A nanobody against a YdgH/BhsA/McbA-like domain

The surface this nanobody covered on its target, a YdgH/BhsA/McbA-like domain-containing protein, was mostly beta strand, bordered by a loop and a helix. Glycine, alanine and serine lay among branched hydrophobic and longer polar side chains. All structures and binding outcomes described here were computed, not measured.

Target sequence: MKHFYSYLTAALLAGASFSALAAPLSVTAVNNQQAAGLQSLGAVSVSGVAGTSDDAVRKLQEKAADQGASHYRIIGLDTPGDSSLWRGNAEIYR

Starting nanobody sequence: QVQLQESGGGLVQAGGSLRLSCAASGSLDFILLMGWYRQAPGKQREFVAISWDGNTHIAGSVKGRFTISRDNAKNTVYLQMNSLEPEDTAVYYCNVYYSSKLYWGQGTQVTVSA

Modelled complex:
């Protein structure tokens, strides 16, 4: 149950926080096989995300949660052109 | 608000082709992600193809037979379906993610007879 420790300031979460970051992001990743049989809710996307690919994935998780999904599967994730900004999209499922 | 209208469905014999269209209307800027999904009788709705800012991804079960394309000037996405099989029979839905909301069309029926 440890989460989020991009080690940095948020030490806690150790504590973990469950509080800090946990519950709204309980949307979990699935692979293609695990997604079989799940009802697709469509796809969500993000763009212009500074930081790492993990930051983009985290924002995709948030978008999935906003749509009421329980699962997501990353379809695309890249930094277009010469940019240092991430974009990505994910299928989302009930 | 976004409104989606699918068209192009119908009855076709196995081996045939159909082209689906989905036009998005409303007060729209650029739509980054448009896609096609389908739901066969007795099954869950599943992913078919997406167009994402100039990139495409197509489900493995239809790769090589289906192609997605779009006309950004018309905010329209197309699904070209070739070599249709009875297993492709389903209601096909257009889906758009715009302004942090998902929009779905009403669906168009595709029926492929043996």
């Amino acid at each position: 149950m440890k989460h989020f420790y991009s080690y940095l300031t948020a030490a806690l979460l150790a504590g973990a926080s469950f509080s800090a970051l946990a519950a709204p992001l309980s949307v979990t990743a699935v692979n293609n096989q695990q997604a079989a049989g799940l009802q697709s809710l469509g796809a969500v996307s993000v763009s212009g995300v500074a930081g790492t690919s993990d930051d983009a994935v985290r924002k995709l998780q948030e978008k999935a949660a906003d749509q009421g999904a329980s699962h997501y599967r990353i379809i695309g994730l890249d930094t277009p052109g010469d940019s240092s900004l991430w974009r990505g999209n994910a299928e989302i499922y009930r | 608000q976004v409104q989606l209208q699918e068209s192009g469905g119908g009855l076709v014999q196995a081996g045939g082709s159909l082209r689906l269209s989905c036009a998005a209307s409303g007060s729209l800027d650029f739509i980054l992600l448009m896609g096609w999904y389908r739901q066969a009788p007795g099954k869950q709705r599943e992913f078919v193809a997406i167009s994402w800012d100039g990139n495409t991804h197509i489900a493995g079960s239809v790769k090589g037979r289906f192609t997605i394309s779009r006309d950004n000037a018309k905010n329209t996405v197309y699904l070209q379906m070739n070599s249709l099989e009875p297993e492709d029979t389903a209601v096909y839905y257009c889906n758009v993610y715009y302004s942090s909301k998902l929009y779905w069309g009403q669906g168009t029926q595709v029926t492929v007879s043996a």

Numbering runs sequentially along each chain and follows no antibody scheme. At the start, the nanobody's framework and CDR3 met the target from Leu38 to Ser45, while CDR2 reached target Ile75, Gly76 and Arg87 to Asn89. Each round made one replacement in the template, the best design up to that point.

Round 1. The model predicted that L102G weakened the interface. Leu102 in CDR3 had rested against Gln67 on the target's helix, and with glycine there the nanobody could not be placed reliably. Removing the side chain probably cost packing and loosened the loop. Leucine stayed.

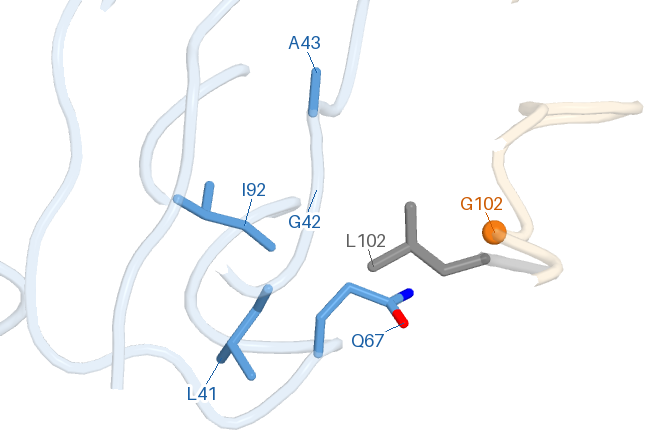
L102G on the earlier pose, with the old side chain gray, the new residue orange and target residues, including Ala43, Gln67 and Ile92, blue. Each close-up shows one of several predicted models, with close polar atoms joined by dashes; a bond that most other predictions lack is treated as absent in the text.

Round 2. The computed outcome of Y97I for target engagement was a loss. Tyr97 in CDR3 had lain across target Val44 and Ser45, whereas the variant found no convincing binding position. Beta-branched isoleucine presumably could not cover that strand as a flat ring did, and the template was kept.

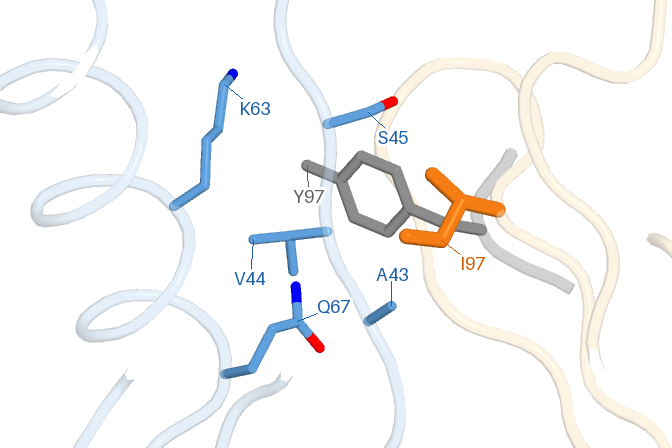
Y97I on the earlier pose, with target Val44, Ser45 and Lys63.

Round 3. Following L102I, the target was expected to be bound about as well as by the template. Isoleucine preserved the CDR3 contact with target Gln67 and also reached target Ile92. Taken with the glycine result, this suggested a need for hydrophobic bulk with some freedom of shape. The replacement was not adopted.

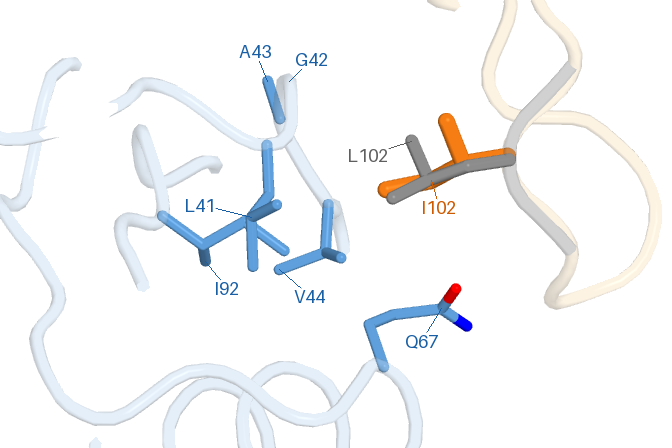
L102I with target Ala43, Gln67 and Ile92.

Round 4. Versus the template, W52E was predicted to be a far weaker binder. Trp52 in CDR2 had covered target Gly76, Arg87, Gly88 and Asn89, but the variant gave no trustworthy complex. Glycines leave backbone exposed for a ring to lie on, a surface that probably offered little to a charged glutamate. Tryptophan was retained.

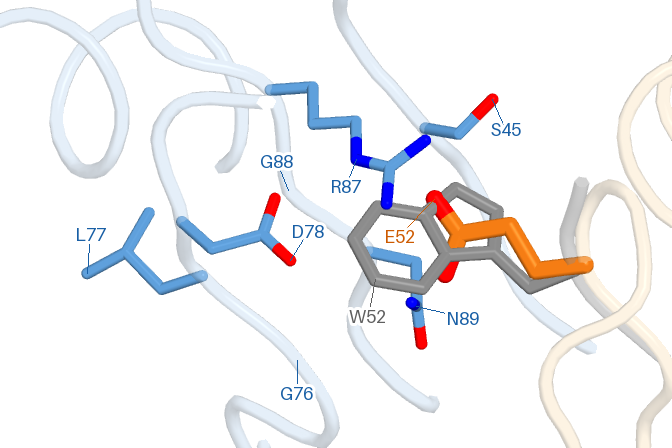
W52E on the earlier pose, with target Gly76, Asp78, Arg87 and Asn89.

Round 5. The modelled effect of L33S on binding was favorable. Leu33 in CDR1 had pressed against target Ala43 and Asn89, while serine only grazed those two and Ser45. Binder Leu32 now met target Ser45, and binder Ile50 left target Ile75. Leucine may have been too bulky to let its neighbors settle onto the strands. This variant became the template.

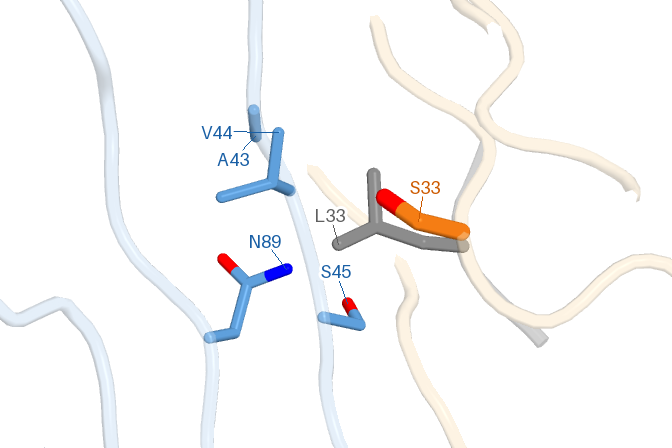
L33S with target Ala43, Ser45 and Asn89.

Round 6. It seemed from the prediction that Y97L bound far less strongly than the template. The Tyr97 ring in CDR3 had covered target Val44 and Ser45, and without it the nanobody's placement was again uncertain. Since leucine is not beta-branched, losing tyrosine looked a likelier problem than isoleucine's particular shape. The variant was dropped.

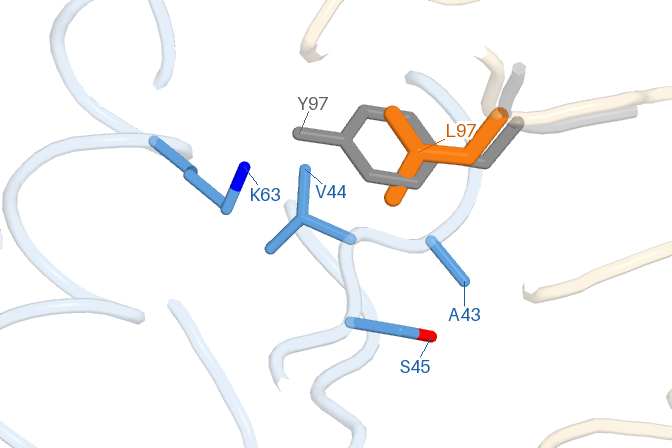
Y97L with target Val44, Ser45 and Lys63.

Round 7. According to the model, L32E strengthened the interface. Leu32 in CDR1 had leaned on target Ser45, which glutamate merely brushed. Binder Phe47 and Ile50 gained contact with target Ile75, and binder Asn55 with target Arg87. Binder Tyr37 lost its contact with target Ser40 and its hydrogen bond to target Glu91, and binder Gln44 left target Gln39. With no new salt bridge from the glutamate, the benefit may have come from this reseating. The new template carried Glu32 and Ser33.

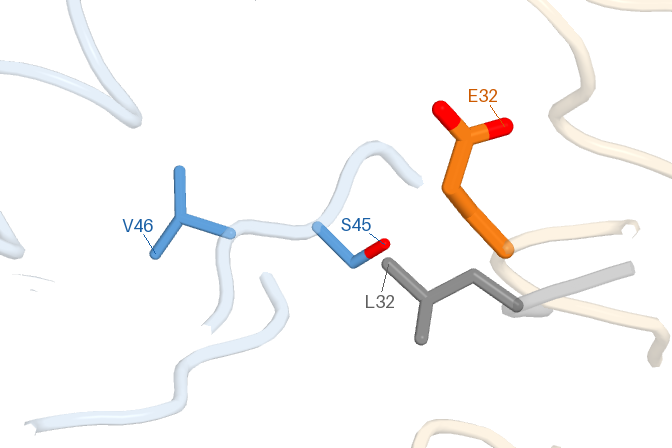
L32E with target Ser45 and Val46.

Round 8. For engagement of the target, the predicted result of N95Y was a large loss. Asn95 in CDR3 had hydrogen-bonded to the backbone of target Ala43, whereas tyrosine simply rested against that residue. Binder Glu32 and Tyr37 gained polar contacts, but CDR2 lost interactions with target Ile75, Gly76 and Arg87. The larger side chain probably disturbed a close fit, and asparagine stayed.

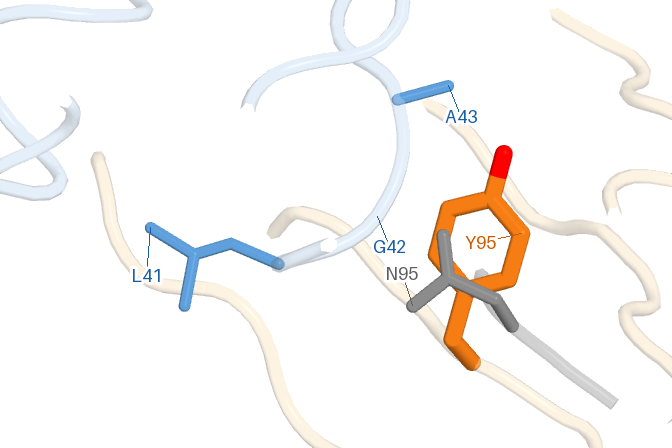
N95Y with target Leu41, Gly42 and Ala43.

Round 9. After S33L, the target was predicted to be bound far worse than by the template. The restored CDR1 leucine sat against target Ala43, which serine had only skimmed. The framework contacts lost in round 7 returned, but binder Asn95 lost its bond to the target's Ala43 backbone, and binder Asp53 and Asn55 stopped packing against target Arg87. Leucine apparently acted as a wedge, so serine was kept.

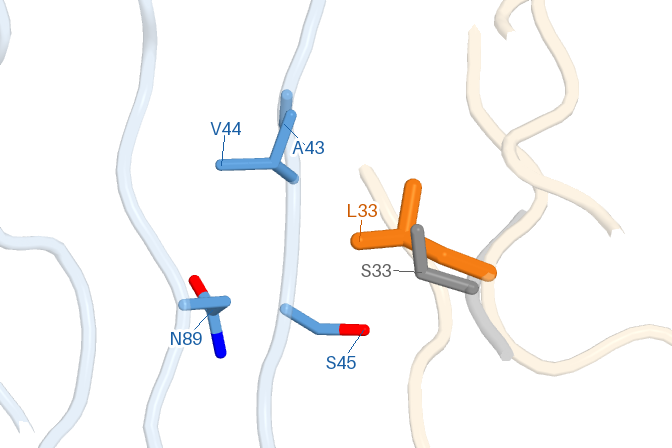
S33L with target Ala43, Val44 and Asn89.

Round 10. Against the template, S100D was modelled as a roughly equal binder. This CDR3 position kept its backbone hydrogen bond to target Gln67 and added a salt bridge to target Lys63, which lost its hydrogen bond with binder Tyr97. Target Arg87 gained a salt bridge to binder Asp53 and lost contact with binder Asn55. The exchanges may have cancelled out, and the template stood.

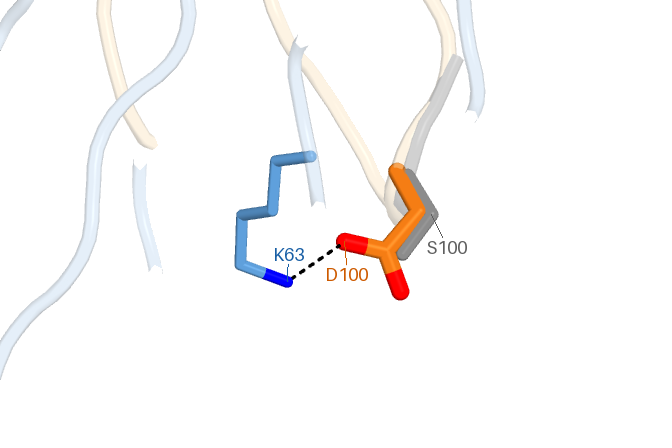
S100D with target Lys63.

Round 11. The computed effect of Y97F on binding was detrimental. Phenylalanine kept the CDR3 packing against target Val44 and Lys63 and added Ser45, but could not hydrogen-bond to the lysine, which now paired with binder Glu32. Only a hydroxyl had been removed, so that group appeared to contribute something beyond the ring. Tyrosine remained.

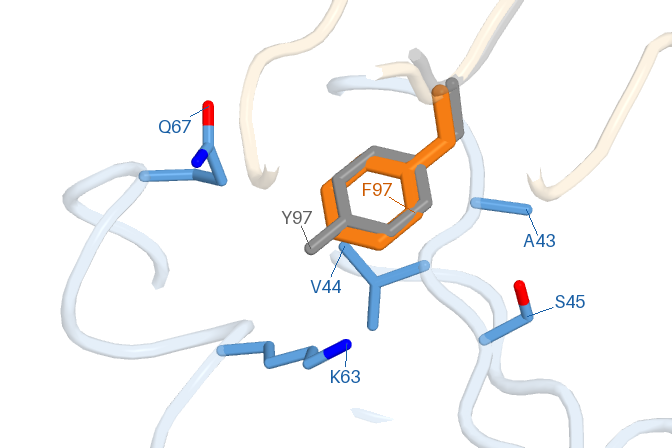
Y97F with target Val44, Ser45 and Lys63.

Round 12. In the model, D53G appeared to bind about as strongly as the template. Glycine gave up this CDR2 position's packing against target Arg87 but preserved the backbone hydrogen bond to it, suggesting that the side chain was dispensable. Among other shifts, the framework gained contacts along target Leu38 to Ser40, and binder Tyr97 lost its bond to target Lys63. Aspartate was kept.

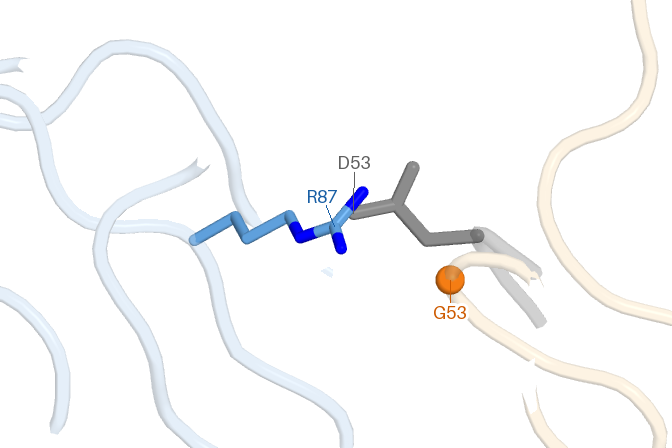
D53G with target Arg87, the old binder laid onto the new pose.

Round 13. The model indicated that S99A left the interface about as strong as before. Neither serine nor alanine at this CDR3 position touched the target consistently, which probably explained the indifference. Target Lys63 traded its hydrogen bond with binder Tyr97 for a salt bridge with binder Glu32. The template did not change.

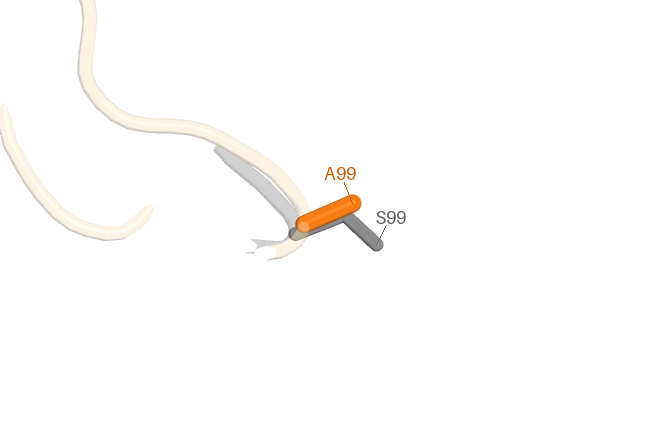
S99A, with no target residue near enough to draw.

Round 14. The predicted outcome of Y97A was poorer engagement of the target. Alanine lost the CDR3 contacts with target Val44 and Lys63 and scarcely reached target Ala43, while packing against target Ile75 and Ile92 also fell away elsewhere. A methyl group was presumably too small to span strand and helix, so tyrosine stayed.

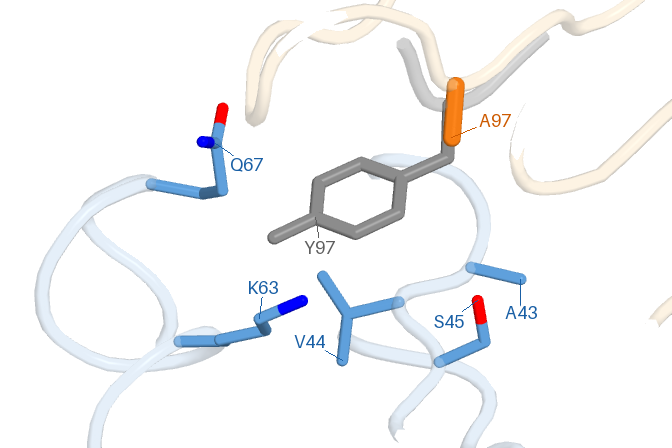
Y97A with target Ala43, Val44 and Lys63.

Round 15. With W52L, the target was expected to be bound worse than by the template. Leucine in CDR2 still touched target Ser45, Gly88 and Asn89 but exchanged Gly76 for Arg87, and binder Asp53 lost its packing against that arginine. Hydrophobicity without a flat face seemed insufficient here, and the replacement was discarded.

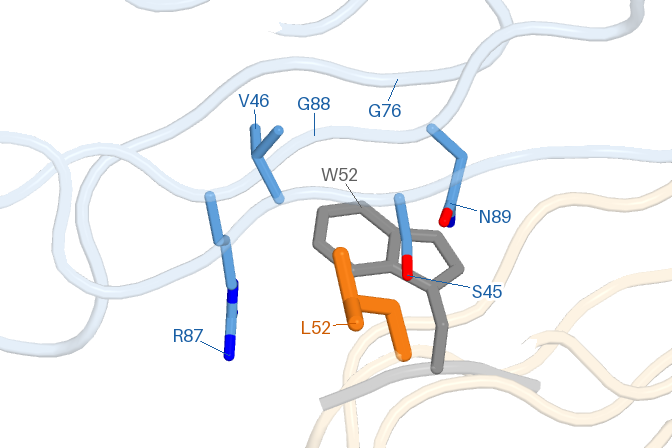
W52L with target Ser45, Gly76, Arg87 and Asn89.

Round 16. Compared with the template, W52F was predicted to be the stronger binder. The smaller CDR2 ring kept target Ser45 and Asn89 but moved from Gly76 and Gly88 to Val46 and Ser47. Binder Ser33 gained a hydrogen bond to target Ser45, binder Gln44 met target Leu38, and binder Ile50 shifted from target Ile75 to Asn89. Phenylalanine probably preserved aromatic packing while fitting the strand better. It joined Glu32 and Ser33 in the template.

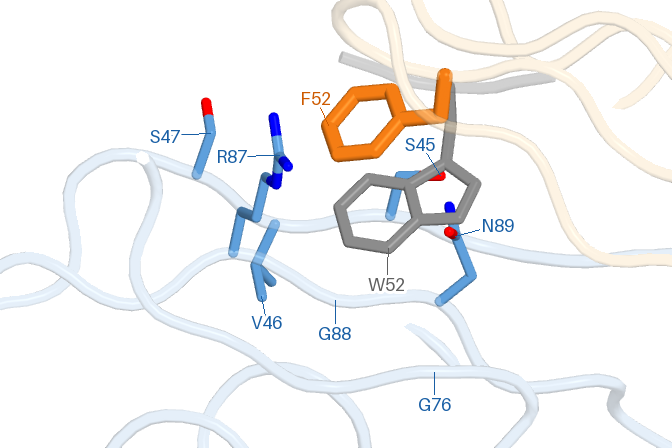
W52F with target Ser45, Val46, Ser47 and Asn89.

Round 17. The predicted effect of N55D on binding was neutral. Asn55 in CDR2 had hydrogen-bonded to target Asp78 and lain against target Arg87. Aspartate kept that packing and formed a salt bridge with the arginine, but put a negative charge beside target Asp78. Attraction and repulsion plausibly balanced, and asparagine was retained.

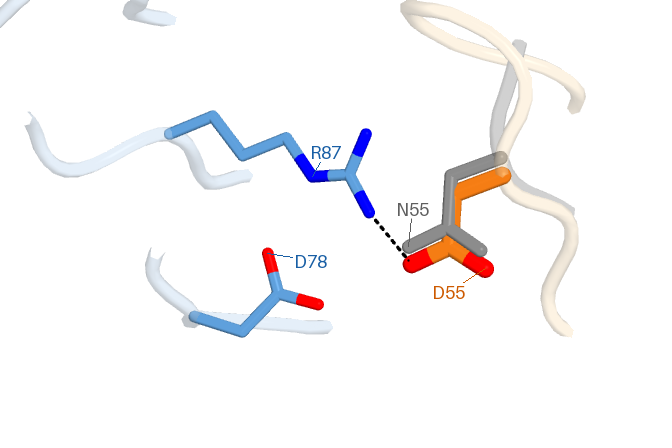
N55D with target Asp78 and Arg87.

Round 18. It appeared from the model that S33L, now alongside binder Phe52, bound far less strongly than the template. Leucine replaced the CDR1 hydrogen bond to target Ser45 with packing along Ala43 to Ser45. The same framework contacts returned as in round 9, but binder Phe52 lost target Val46 and Ser47, and binder Ile50 lost target Asn89. Bulk here again seemed to displace CDR2, and serine stayed.

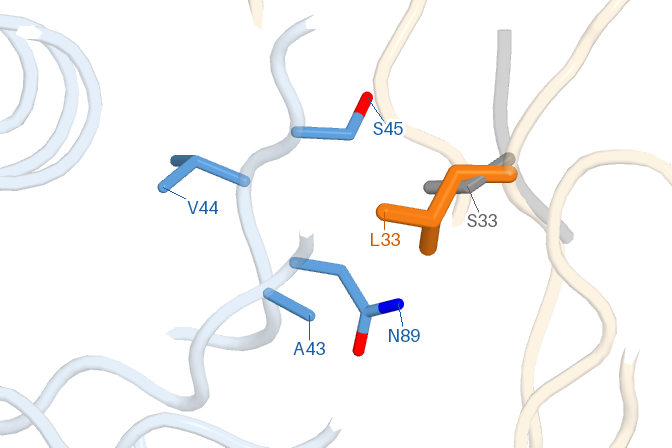
S33L with target Ala43, Val44, Ser45 and Asn89.

The best design overall came from round 16 and carried L32E, L33S and W52F. Its interface was modelled with confidence, and it was predicted to bind far better than the starting nanobody.

Final sequence: QVQLQESGGGLVQAGGSLRLSCAASGSLDFIESMGWYRQAPGKQREFVAISFDGNTHIAGSVKGRFTISRDNAKNTVYLQMNSLEPEDTAVYYCNVYYSSKLYWGQGTQVTVSA

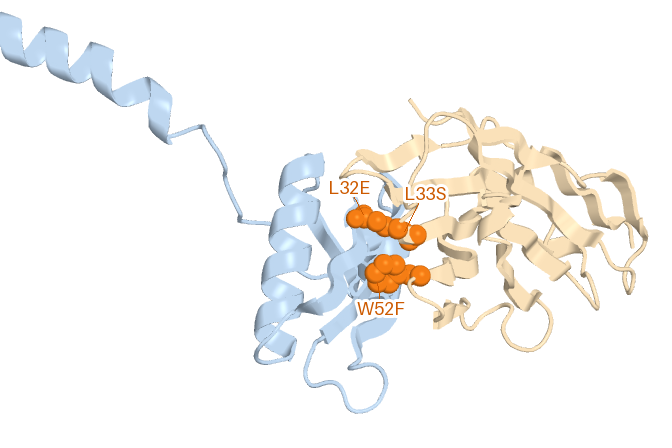
The whole final complex, with the target pale blue, the binder pale orange and the side chains that differ from the start as orange spheres.

The predictions favored a binder with aromatic rings at positions 52 and 97 and compact polar side chains at 33 and 95. At 52, over target Ser45 to Ser47 and Asn89, phenylalanine was preferred to tryptophan, and tryptophan to leucine or glutamate. At 97, against target Val44, Ser45 and Lys63, tyrosine beat every alternative tried, although its hydrogen bond to the lysine could not be the whole explanation, having vanished in several neutral rounds. Binder Ser33 and Asn95 bonded to target Ser45 and the Ala43 backbone, respectively. Binder position 102 suited leucine or isoleucine near target Gln67, and position 32 did better with glutamate than leucine. Framework Tyr37, Gln44, Arg45, Phe47 and Trp104, with CDR2 Ile50 and His57, completed much of the footprint but were never varied.

The predictions argued against bulk at binder positions 33 and 95, losing the ring at 52 or 97, and glycine at 102. Salt bridges added from positions 55 and 100 brought no net gain. On this surface, a side chain's own contacts appeared to matter only as far as it also let its neighbors sit well.